The target is a CRISPR-associated Cas6 C-terminal domain-containing protein from Eubacteriales, possibly a single domain of it: MAQHFKKYLCDEKTEYLKSLTIEEKTLPKKHIEKIYSITPCVIKTAMGYWKGNLSLDDYENRIKSNLIKKYNQFLQTEIDENFPIYNFIAFDNKKPVSTVVKDVELLGDKVTLVISDDEESQKLAYLALGTGIGESNSRGCGFVNFRYL

The starting binder is an antibody Fv with a heavy and a light chain: VH: EVQLQESGPSLVKPSQTLSLTCSVTGDSITNNGWSWIRKFPGNKLEYMGYIFEGDSTYYHPSLKSRISITRDTSKNQHYLQLSSVTTEDTATYYCANGYLKYWGEGTLVTVSA VL: DIVLTQSPATLSVTPGDSVSLSCRASQSIDYVLHWYQQKSHESPRLLIKYADDLESGIPSRFSGSGSGTDFTLSINSVETEDFGMYFCQQSEQLPLTFGGGTKLEIK

Predicted structure:
Amino acid sequence: MAQHFKKYLCDEKTEYLKSLTIEEKTLPKKHIEKIYSITPCVIKTAMGYWKGNLSLDDYENRIKSNLIKKYNQFLQTEIDENFPIYNFIAFDNKKPVSTVVKDVELLGDKVTLVISDDEESQKLAYLALGTGIGESNSRGCGFVNFRYL
Amino acid sequence: EVQLQESGPSLVKPSQTLSLTCSVTGDSITNNGWSWIRKFPGNKLEYMGYIFEGDSTYYHPSLKSRISITRDTSKNQHYLQLSSVTTEDTATYYCANGYLKYWGEGTLVTVSA
Amino acid sequence: DIVLTQSPATLSVTPGDSVSLSCRASQSIDYVLHWYQQKSHESPRLLIKYADDLESGIPSRFSGSGSGTDFTLSINSVETEDFGMYFCQQSEQLPLTFGGGTKLEIK
Repeated sequence: MAQHFKKYLCDEKTEYLKSLTIEEKTLPKKHIEKIYSITPCVIKTAMGYWKGNLSLDDYENRIKSNLIKKYNQFLQTEIDENFPIYNFIAFDNKKPVSTVVKDVELLGDKVTLVISDDEESQKLAYLALGTGIGESNSRGCGFVNFRYL
Repeated sequence: EVQLQESGPSLVKPSQTLSLTCSVTGDSITNNGWSWIRKFPGNKLEYMGYIFEGDSTYYHPSLKSRISITRDTSKNQHYLQLSSVTTEDTATYYCANGYLKYWGEGTLVTVSA
Repeated sequence: DIVLTQSPATLSVTPGDSVSLSCRASQSIDYVLHWYQQKSHESPRLLIKYADDLESGIPSRFSGSGSGTDFTLSINSVETEDFGMYFCQQSEQLPLTFGGGTKLEIK
């Protein structure tokens, strides 16, 4: 089975994020159901692509810790890494998706993340709308769109 | 375009250490993976290992006790050392980028008394 | 280690023929199989990546197919410059491994 799609879990209650410190003036905010790649999500490895070098668990941990580091750096906080952020990941690409920046080829994926409904995960999802997910965001990789519940 | 070139001795005596240099032009080696591959007489290809950023390495298990891959980012070079060679290590040695698209020209190393 | 078995070992053809080269993996490697051409005294040249993705600059007469354990490289209307060795290579699992090769030669 080539599809990495997992069954969706809809938590019984979606709480609208009260605020992110930087986006507080845009209240009220709705619960984000999912975010999905509009440019490839890149996690760089020695072989240029994660499959064959990282397990799926390692890949997911890289996505999660990368986003937590962006959040902590941007907001000058020290939240830990012990919350889900998202419950499911689906890969919308069959093969690696290539992008070339200044003669460097970057290989990535088109992913969909089904976001957890807890407050911390929602804050990170909102941050991701501005920062993107994964690596090489300054080169245009990892930008996402979203859907509300 | 990325270009790679192997250099080093073409003849090595048994029990000595084989040492090769890969010089890279057209890209920095700092943030990329770089591999060594060898081709034995009879067209058998063997992946030997890689070096990646932070000097993290992977070595083929059959070579792990004898192999070392290192780099010098200021010279844009990476290196292969294979210790305690035997005649069975006679092969053409290639360096390549991490996903094996860009290859050097290869250098034949003969291990002979 | 994942063993890649290529067949046939040698394939003799006339320019203009269409051919298929087989690569079989000892266990599933999903789609993470690549094809290389190597001519005498040259370095390997990447043709197909990830089973069926044609590398930039490679003629469209080359194509790849398969997934899991069975993979095929096809050459539609062989040209004289296509003669040489062909290797498959997997990168699903370390160590990376290569097939034994298929020699494509003029009949």

The site consists of two target loops, K44 to N53 and K94 to P96, along with the strand residues E105 and L107. Residues are numbered sequentially along each chain, without an antibody numbering scheme. Binder residues are marked heavy or light, and the others belong to the target. Every structure and outcome described here is a computational prediction, with no measurement behind it.

At the start, heavy Y50 and F52 cover the target's T45 and A46 between them, while heavy Y99, light L94 and light L96 surround M47. Light Y50 lies against Y49 and P96. Salt bridges join light D30 to K51, light D52 to K95 and light K49 to E105. This design is the current lead as the steps begin.

## Step 1: heavy 98 and light 91

Changing G to L at heavy position 98 and S to R at light position 91 is predicted to be damaging. Heavy G98, in CDR-H3, only grazes the target's A46 and M47, and light S91, in CDR-L3, only grazes K51 and G52. The variant cannot be placed reliably on the target, so its contacts are unknown. Both mutations add bulk beside the same loop and could crowd it, but neither can be blamed alone.

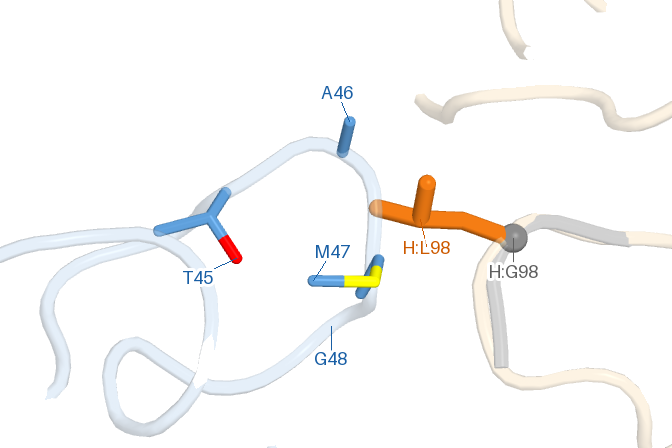
G to L at heavy 98, laid onto the earlier design's pose near T45 to G48, with the old side chain gray, the new one orange and target residues blue. Only one of the repeated predictions is pictured each time, with dashes for its possible hydrogen bonds; a bond that most other predictions lack is treated as absent in the text.

## Step 2: heavy 33

G to N at heavy position 33 is predicted to be damaging, and the current lead stays. The glycine, in CDR-H1, makes slight contact with the target's A46, and with asparagine no dependable binding arrangement emerges. There may be little room for a side chain here, or the loop may need a backbone shape that glycine adopts easily.

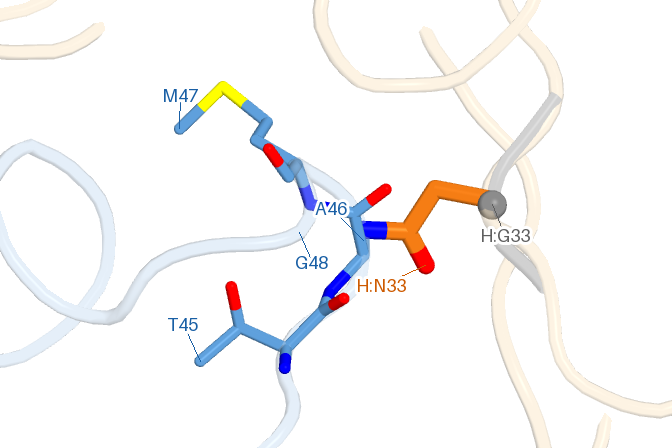
G to N at heavy 33, laid onto the earlier design's pose beside target T45 to G48.

## Step 3: heavy 98 and light 53

This step pairs G to Y at heavy position 98 with D to T at light position 53, and the predicted effect is damaging. The tyrosine puts a large ring where glycine skims the target's A46 and M47. The threonine removes a negative charge from CDR-L2, where it rests against K95. The variant's placement is too uncertain to show what either does, and both are dropped.

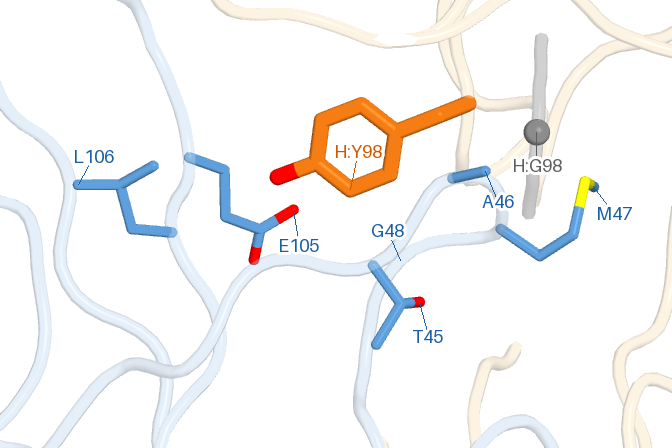
G to Y at heavy 98, with target T45 to G48, E105 and L106.

## Step 4: heavy 100 and light 53

Together, L to F at heavy position 100 and D to Y at light position 53 are predicted to be advantageous, and the variant becomes the current lead. Heavy 100, in CDR-H3, has no consistent contact with the target before or after. Light Y53 lies against K95 as the aspartate did, but its ring offers more surface to the lysine's hydrocarbon stem.

Elsewhere, heavy Y50 gains contact with M47, and heavy N31 loses its backbone hydrogen bond to K44. Better nonpolar packing may outweigh that loss, though the credit cannot be divided between the mutations.

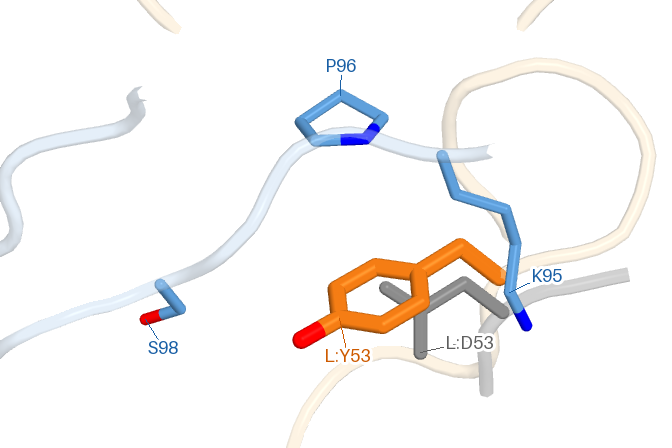
D to Y at light 53, beside target K95, P96 and S98.

## Step 5: light 32

V to L at light position 32 is predicted to be advantageous and is carried forward. Oddly, this CDR-L1 residue goes from firm to marginal contact with the target's K51. Light D30 and Y31 also lose their contact with K51, including the D30 salt bridge, while light Y50 gains a backbone hydrogen bond to K95.

The leucine's own contacts do not explain the gain. It may shift the light chain toward the K94 to P96 loop, and the salt bridge to K51 appears dispensable.

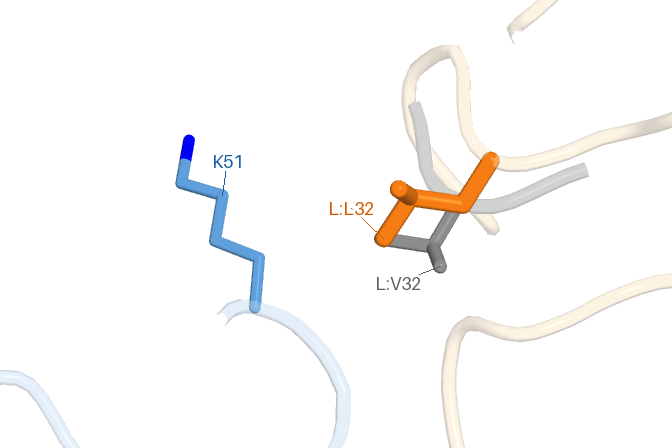
V to L at light 32, next to target K51.

## Step 6: heavy 50 and heavy 98

The combination of Y to L at heavy position 50 and G to Y at heavy position 98 is predicted to be severely damaging. It takes away a CDR-H2 ring that covers the target's A46 and again fills the space beside A46 and M47. No trustworthy model of the complex results. Since heavy 98 changes too, the step does not establish that heavy Y50 is essential.

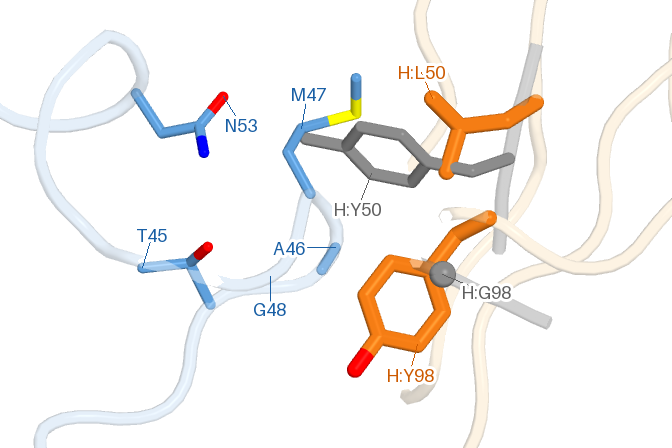
G to Y at heavy 98 and Y to L at heavy 50, with target T45 to G48 and N53.

## Step 7: heavy 99 and light 92

Predictions show Y to E at heavy position 99, made with E to A at light position 92, to be advantageous. Both mutations enter the current lead. Going into this step, heavy Y99 lies against the target's E105 and hydrogen bonds to its backbone. The glutamate gives up those contacts and settles against G48. Light 92, in CDR-L3, just brushes G52 as either residue.

A slimmer side chain at heavy 99 may suit the surface at G48, but the contacts offer no clear explanation, and either mutation could be responsible.

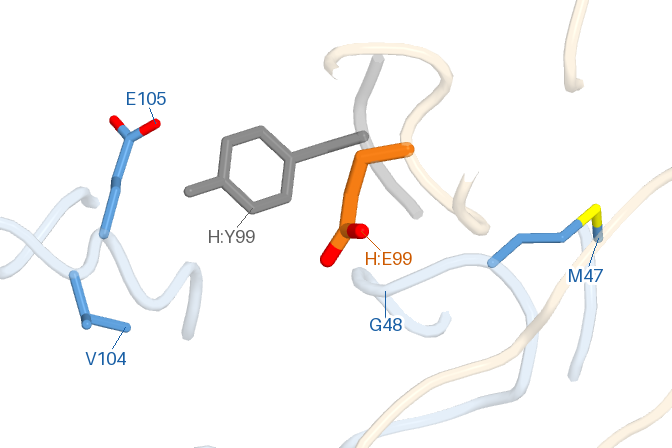
Y to E at heavy 99, with target M47, G48, V104 and E105.

## Step 8: heavy 32 and light 53

N to D at heavy position 32, along with a reversal of Y to D at light position 53, is predicted to be damaging and is not kept. Heavy 32, in CDR-H1, loses its faint contact with the target's K44. Light Y53 by now both rests on K95 and hydrogen bonds to the P96 backbone, and the aspartate does neither.

Both new acids are near target lysines, yet neither forms a lasting contact. Aspartate may be too short to do the work of light Y53, although heavy D32 could share the blame.

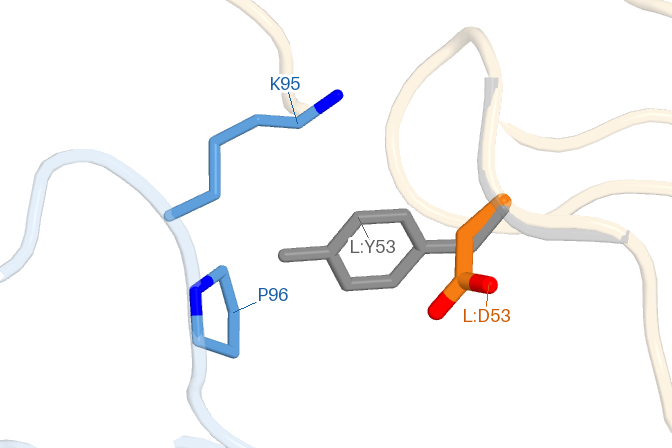
Y to D at light 53, near target K95 and P96.

## Step 9: heavy 31 and heavy 52

With N to R at heavy position 31 and F to M at heavy position 52, the prediction is strongly damaging. The arginine loses the asparagine's slight contact with the target's K44, perhaps because the two positive charges repel. In CDR-H2, heavy F52 spans T45 and A46, whereas methionine reaches only A46.

Heavy G33 gains a backbone-to-backbone hydrogen bond with A46 and heavy F100 meets M47, but these do not compensate. Losing the flat ring is a plausible cause, though it is not isolated here.

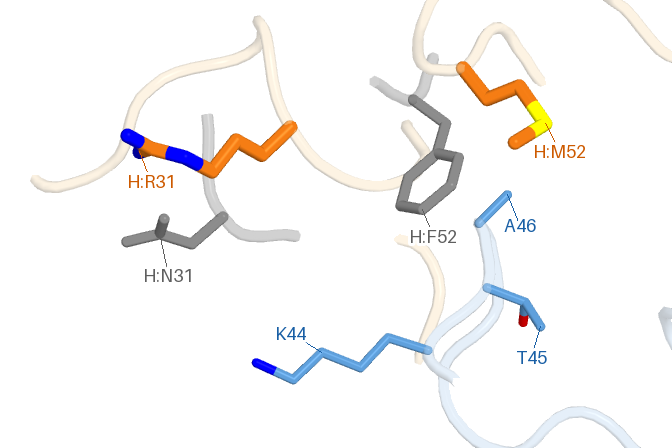
F to M at heavy 52 and N to R at heavy 31, with target K44, T45 and A46.

## Step 10: heavy 33

On its own, G to Y at heavy position 33 is predicted to be highly damaging. The glycine's close approach to the target's A46 gives way to a complex that cannot be modelled with confidence. Both a modest polar residue and a large aromatic one have now fared worse than glycine, which suggests that this position is best left without a side chain.

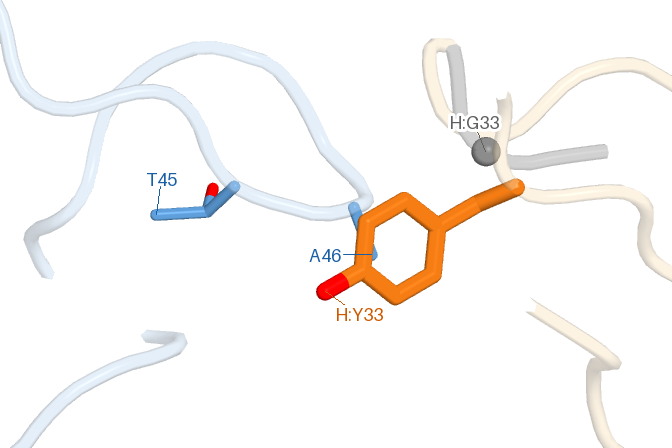
G to Y at heavy 33, beside target T45 and A46.

## Step 11: heavy 98

A single mutation, G to F at heavy position 98, is predicted to be very damaging. Again the variant finds no reliable position on the target. With no partner mutation, the loss belongs to heavy 98. Crowding of A46 and M47, or distortion of CDR-H3, would fit this result and the earlier ones with leucine and tyrosine.

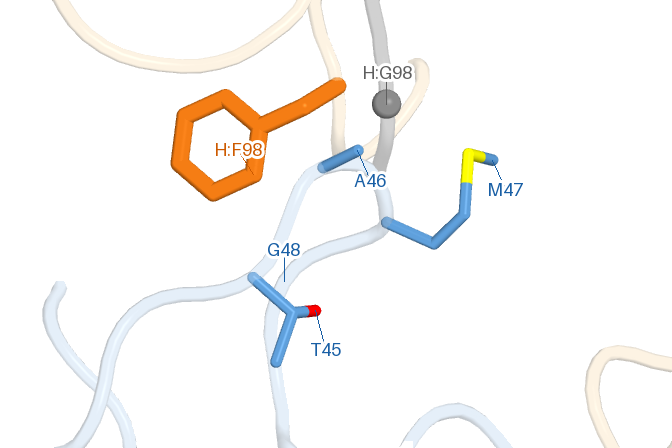
G to F at heavy 98, with target T45 to G48.

## Step 12: heavy 52

F to L at heavy position 52 is also predicted to be severely damaging. The leucine leaves the target's T45 and A46 for M47. Heavy Y50 loses A46, and light Y31 loses both its contact with K94 and its hydrogen bond to that residue's backbone. The bond between heavy G33 and A46 reappears, again in a poorer design.

As with methionine, being hydrophobic is not enough. A flat ring across T45 and A46 probably helps seat the whole Fv.

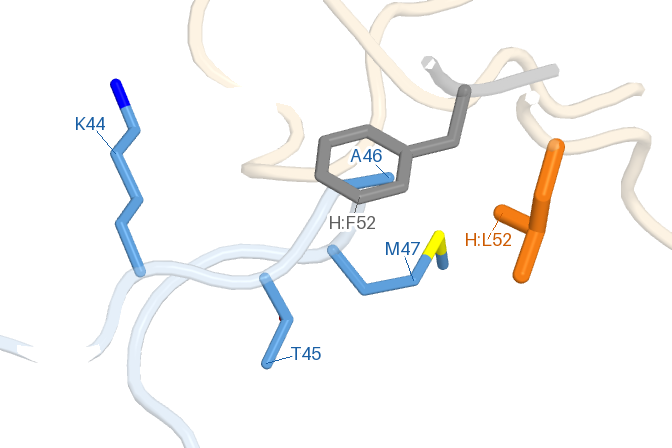
F to L at heavy 52, with target K44 to M47.

## Step 13: heavy 52 and light 96

F to Y at heavy position 52 with L to K at light position 96 is predicted to be advantageous, making this variant the current lead. The tyrosine keeps the ring over the target's T45 and A46. In CDR-L3, the lysine preserves the leucine's contact with M47 and adds hydrogen bonds to N53 and the backbone of G52. Heavy F100 also comes against M47.

Lysine seems well suited, with a nonpolar stem for the methionine and an amino group for the polar atoms beyond it. Its share of the gain is uncertain, since neither mutation is tested alone.

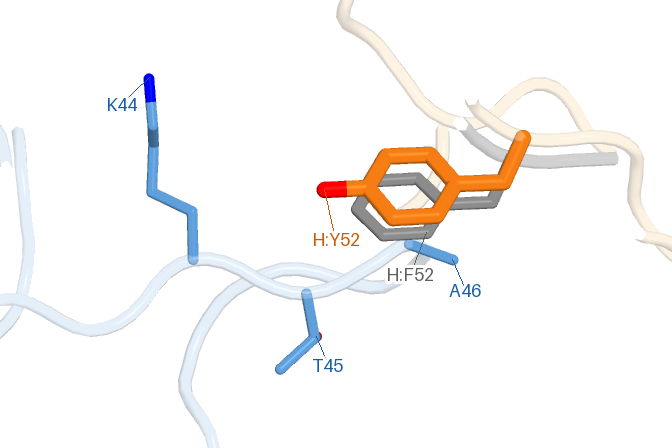
F to Y at heavy 52, with target K44, T45 and A46.

## Step 14: heavy 33 and light 96

Introducing G to Y at heavy position 33 and K to Y at light position 96 is predicted to be strongly damaging. Heavy Y33 now lies on the target's T45 and A46. Light Y96 touches A46 and M47 and keeps a hydrogen bond to N53, but loses the one to G52.

Light H34, Y50 and S91 gain contacts with M47, while heavy Y47 and Y50 lose it and heavy Y52 loses T45. The new rings appear to displace the existing heavy-chain contacts. Heavy Y33 was already damaging alone, so the effect of light Y96 remains unclear.

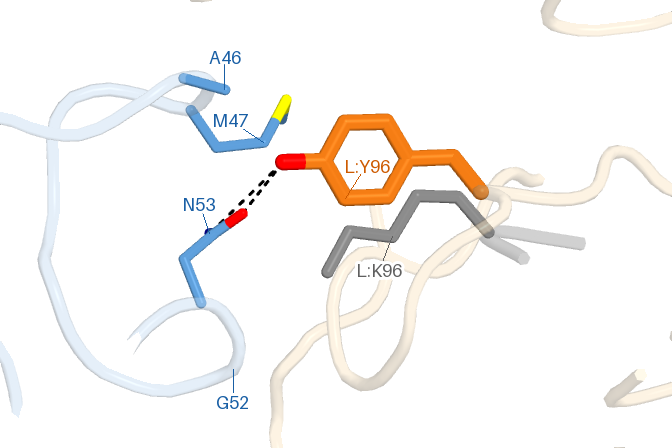
K to Y at light 96, with target A46, M47, G52 and N53.

## Step 15: light 53

Y to R at light position 53 is predicted to be tolerated, with about the same result as the current lead, which is retained. The arginine keeps the hydrogen bond to the target's P96 backbone but loses the tyrosine's packing against K95 and P96. Reaching that backbone may therefore matter more than having a ring, which also fits the shorter aspartate's loss of contact.

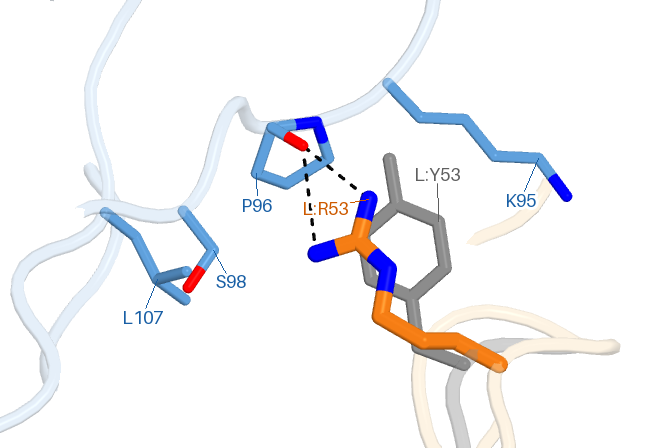
Y to R at light 53, with target K95, P96, S98 and L107.

## The resulting design

The best design overall comes from step 13: VH: EVQLQESGPSLVKPSQTLSLTCSVTGDSITNNGWSWIRKFPGNKLEYMGYIYEGDSTYYHPSLKSRISITRDTSKNQHYLQLSSVTTEDTATYYCANGEFKYWGEGTLVTVSA VL: DIVLTQSPATLSVTPGDSVSLSCRASQSIDYLLHWYQQKSHESPRLLIKYADYLESGIPSRFSGSGSGTDFTLSINSVETEDFGMYFCQQSAQLPKTFGGGTKLEIK

It carries heavy Y52, E99 and F100 and light L32, Y53, A92 and K96. It is predicted to be far better than the start, and its interface is modelled with confidence.

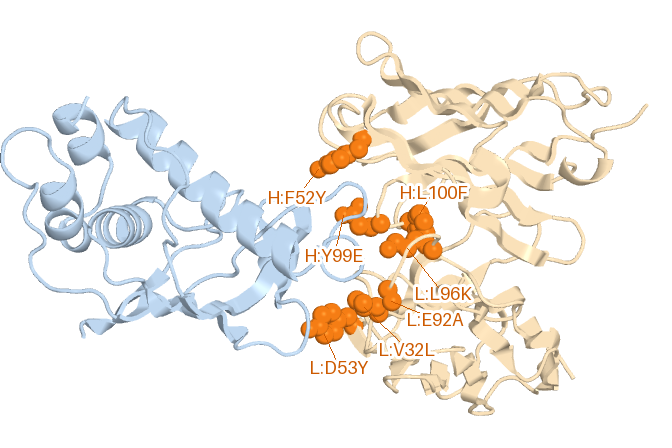
The whole final complex, with the target pale blue, the binder pale orange and the side chains that differ from the start as orange spheres.

## What the target wants

On the target's K44 to N53 loop, the predictions favor aromatic cover with room left for the loop itself. Heavy 52 should be tyrosine or phenylalanine, lying across T45 and A46. Heavy Y47, Y50 and F100 enclose M47, and heavy E99 sits against G48. Light 96 appears to suit a long side chain with a hydrogen-bonding tip, such as lysine, which passes M47 to reach G52 and N53. Leucine is preferred to valine at light 32, where it meets K51 in the final model.

At K94 to P96, light Y31 and Y50 supply rings and hydrogen bonds, with light Y50 also covering Y49 and L107. Light 53 does about equally well with tyrosine or arginine, both long enough to bond to the P96 backbone. The salt bridges from light D52 to K95 and light K49 to E105 are present in both the starting and final designs, though neither is tested. Light E55 sits near the like-charged E105, a possible weakness that is also untested.

The predictions argue against replacing glycine at heavy 33 or heavy 98, and against aliphatic residues at heavy 52. They also give no support to adding acids merely because target lysines are nearby, or to gaining new contacts at the cost of the heavy chain's hold on T45 to M47.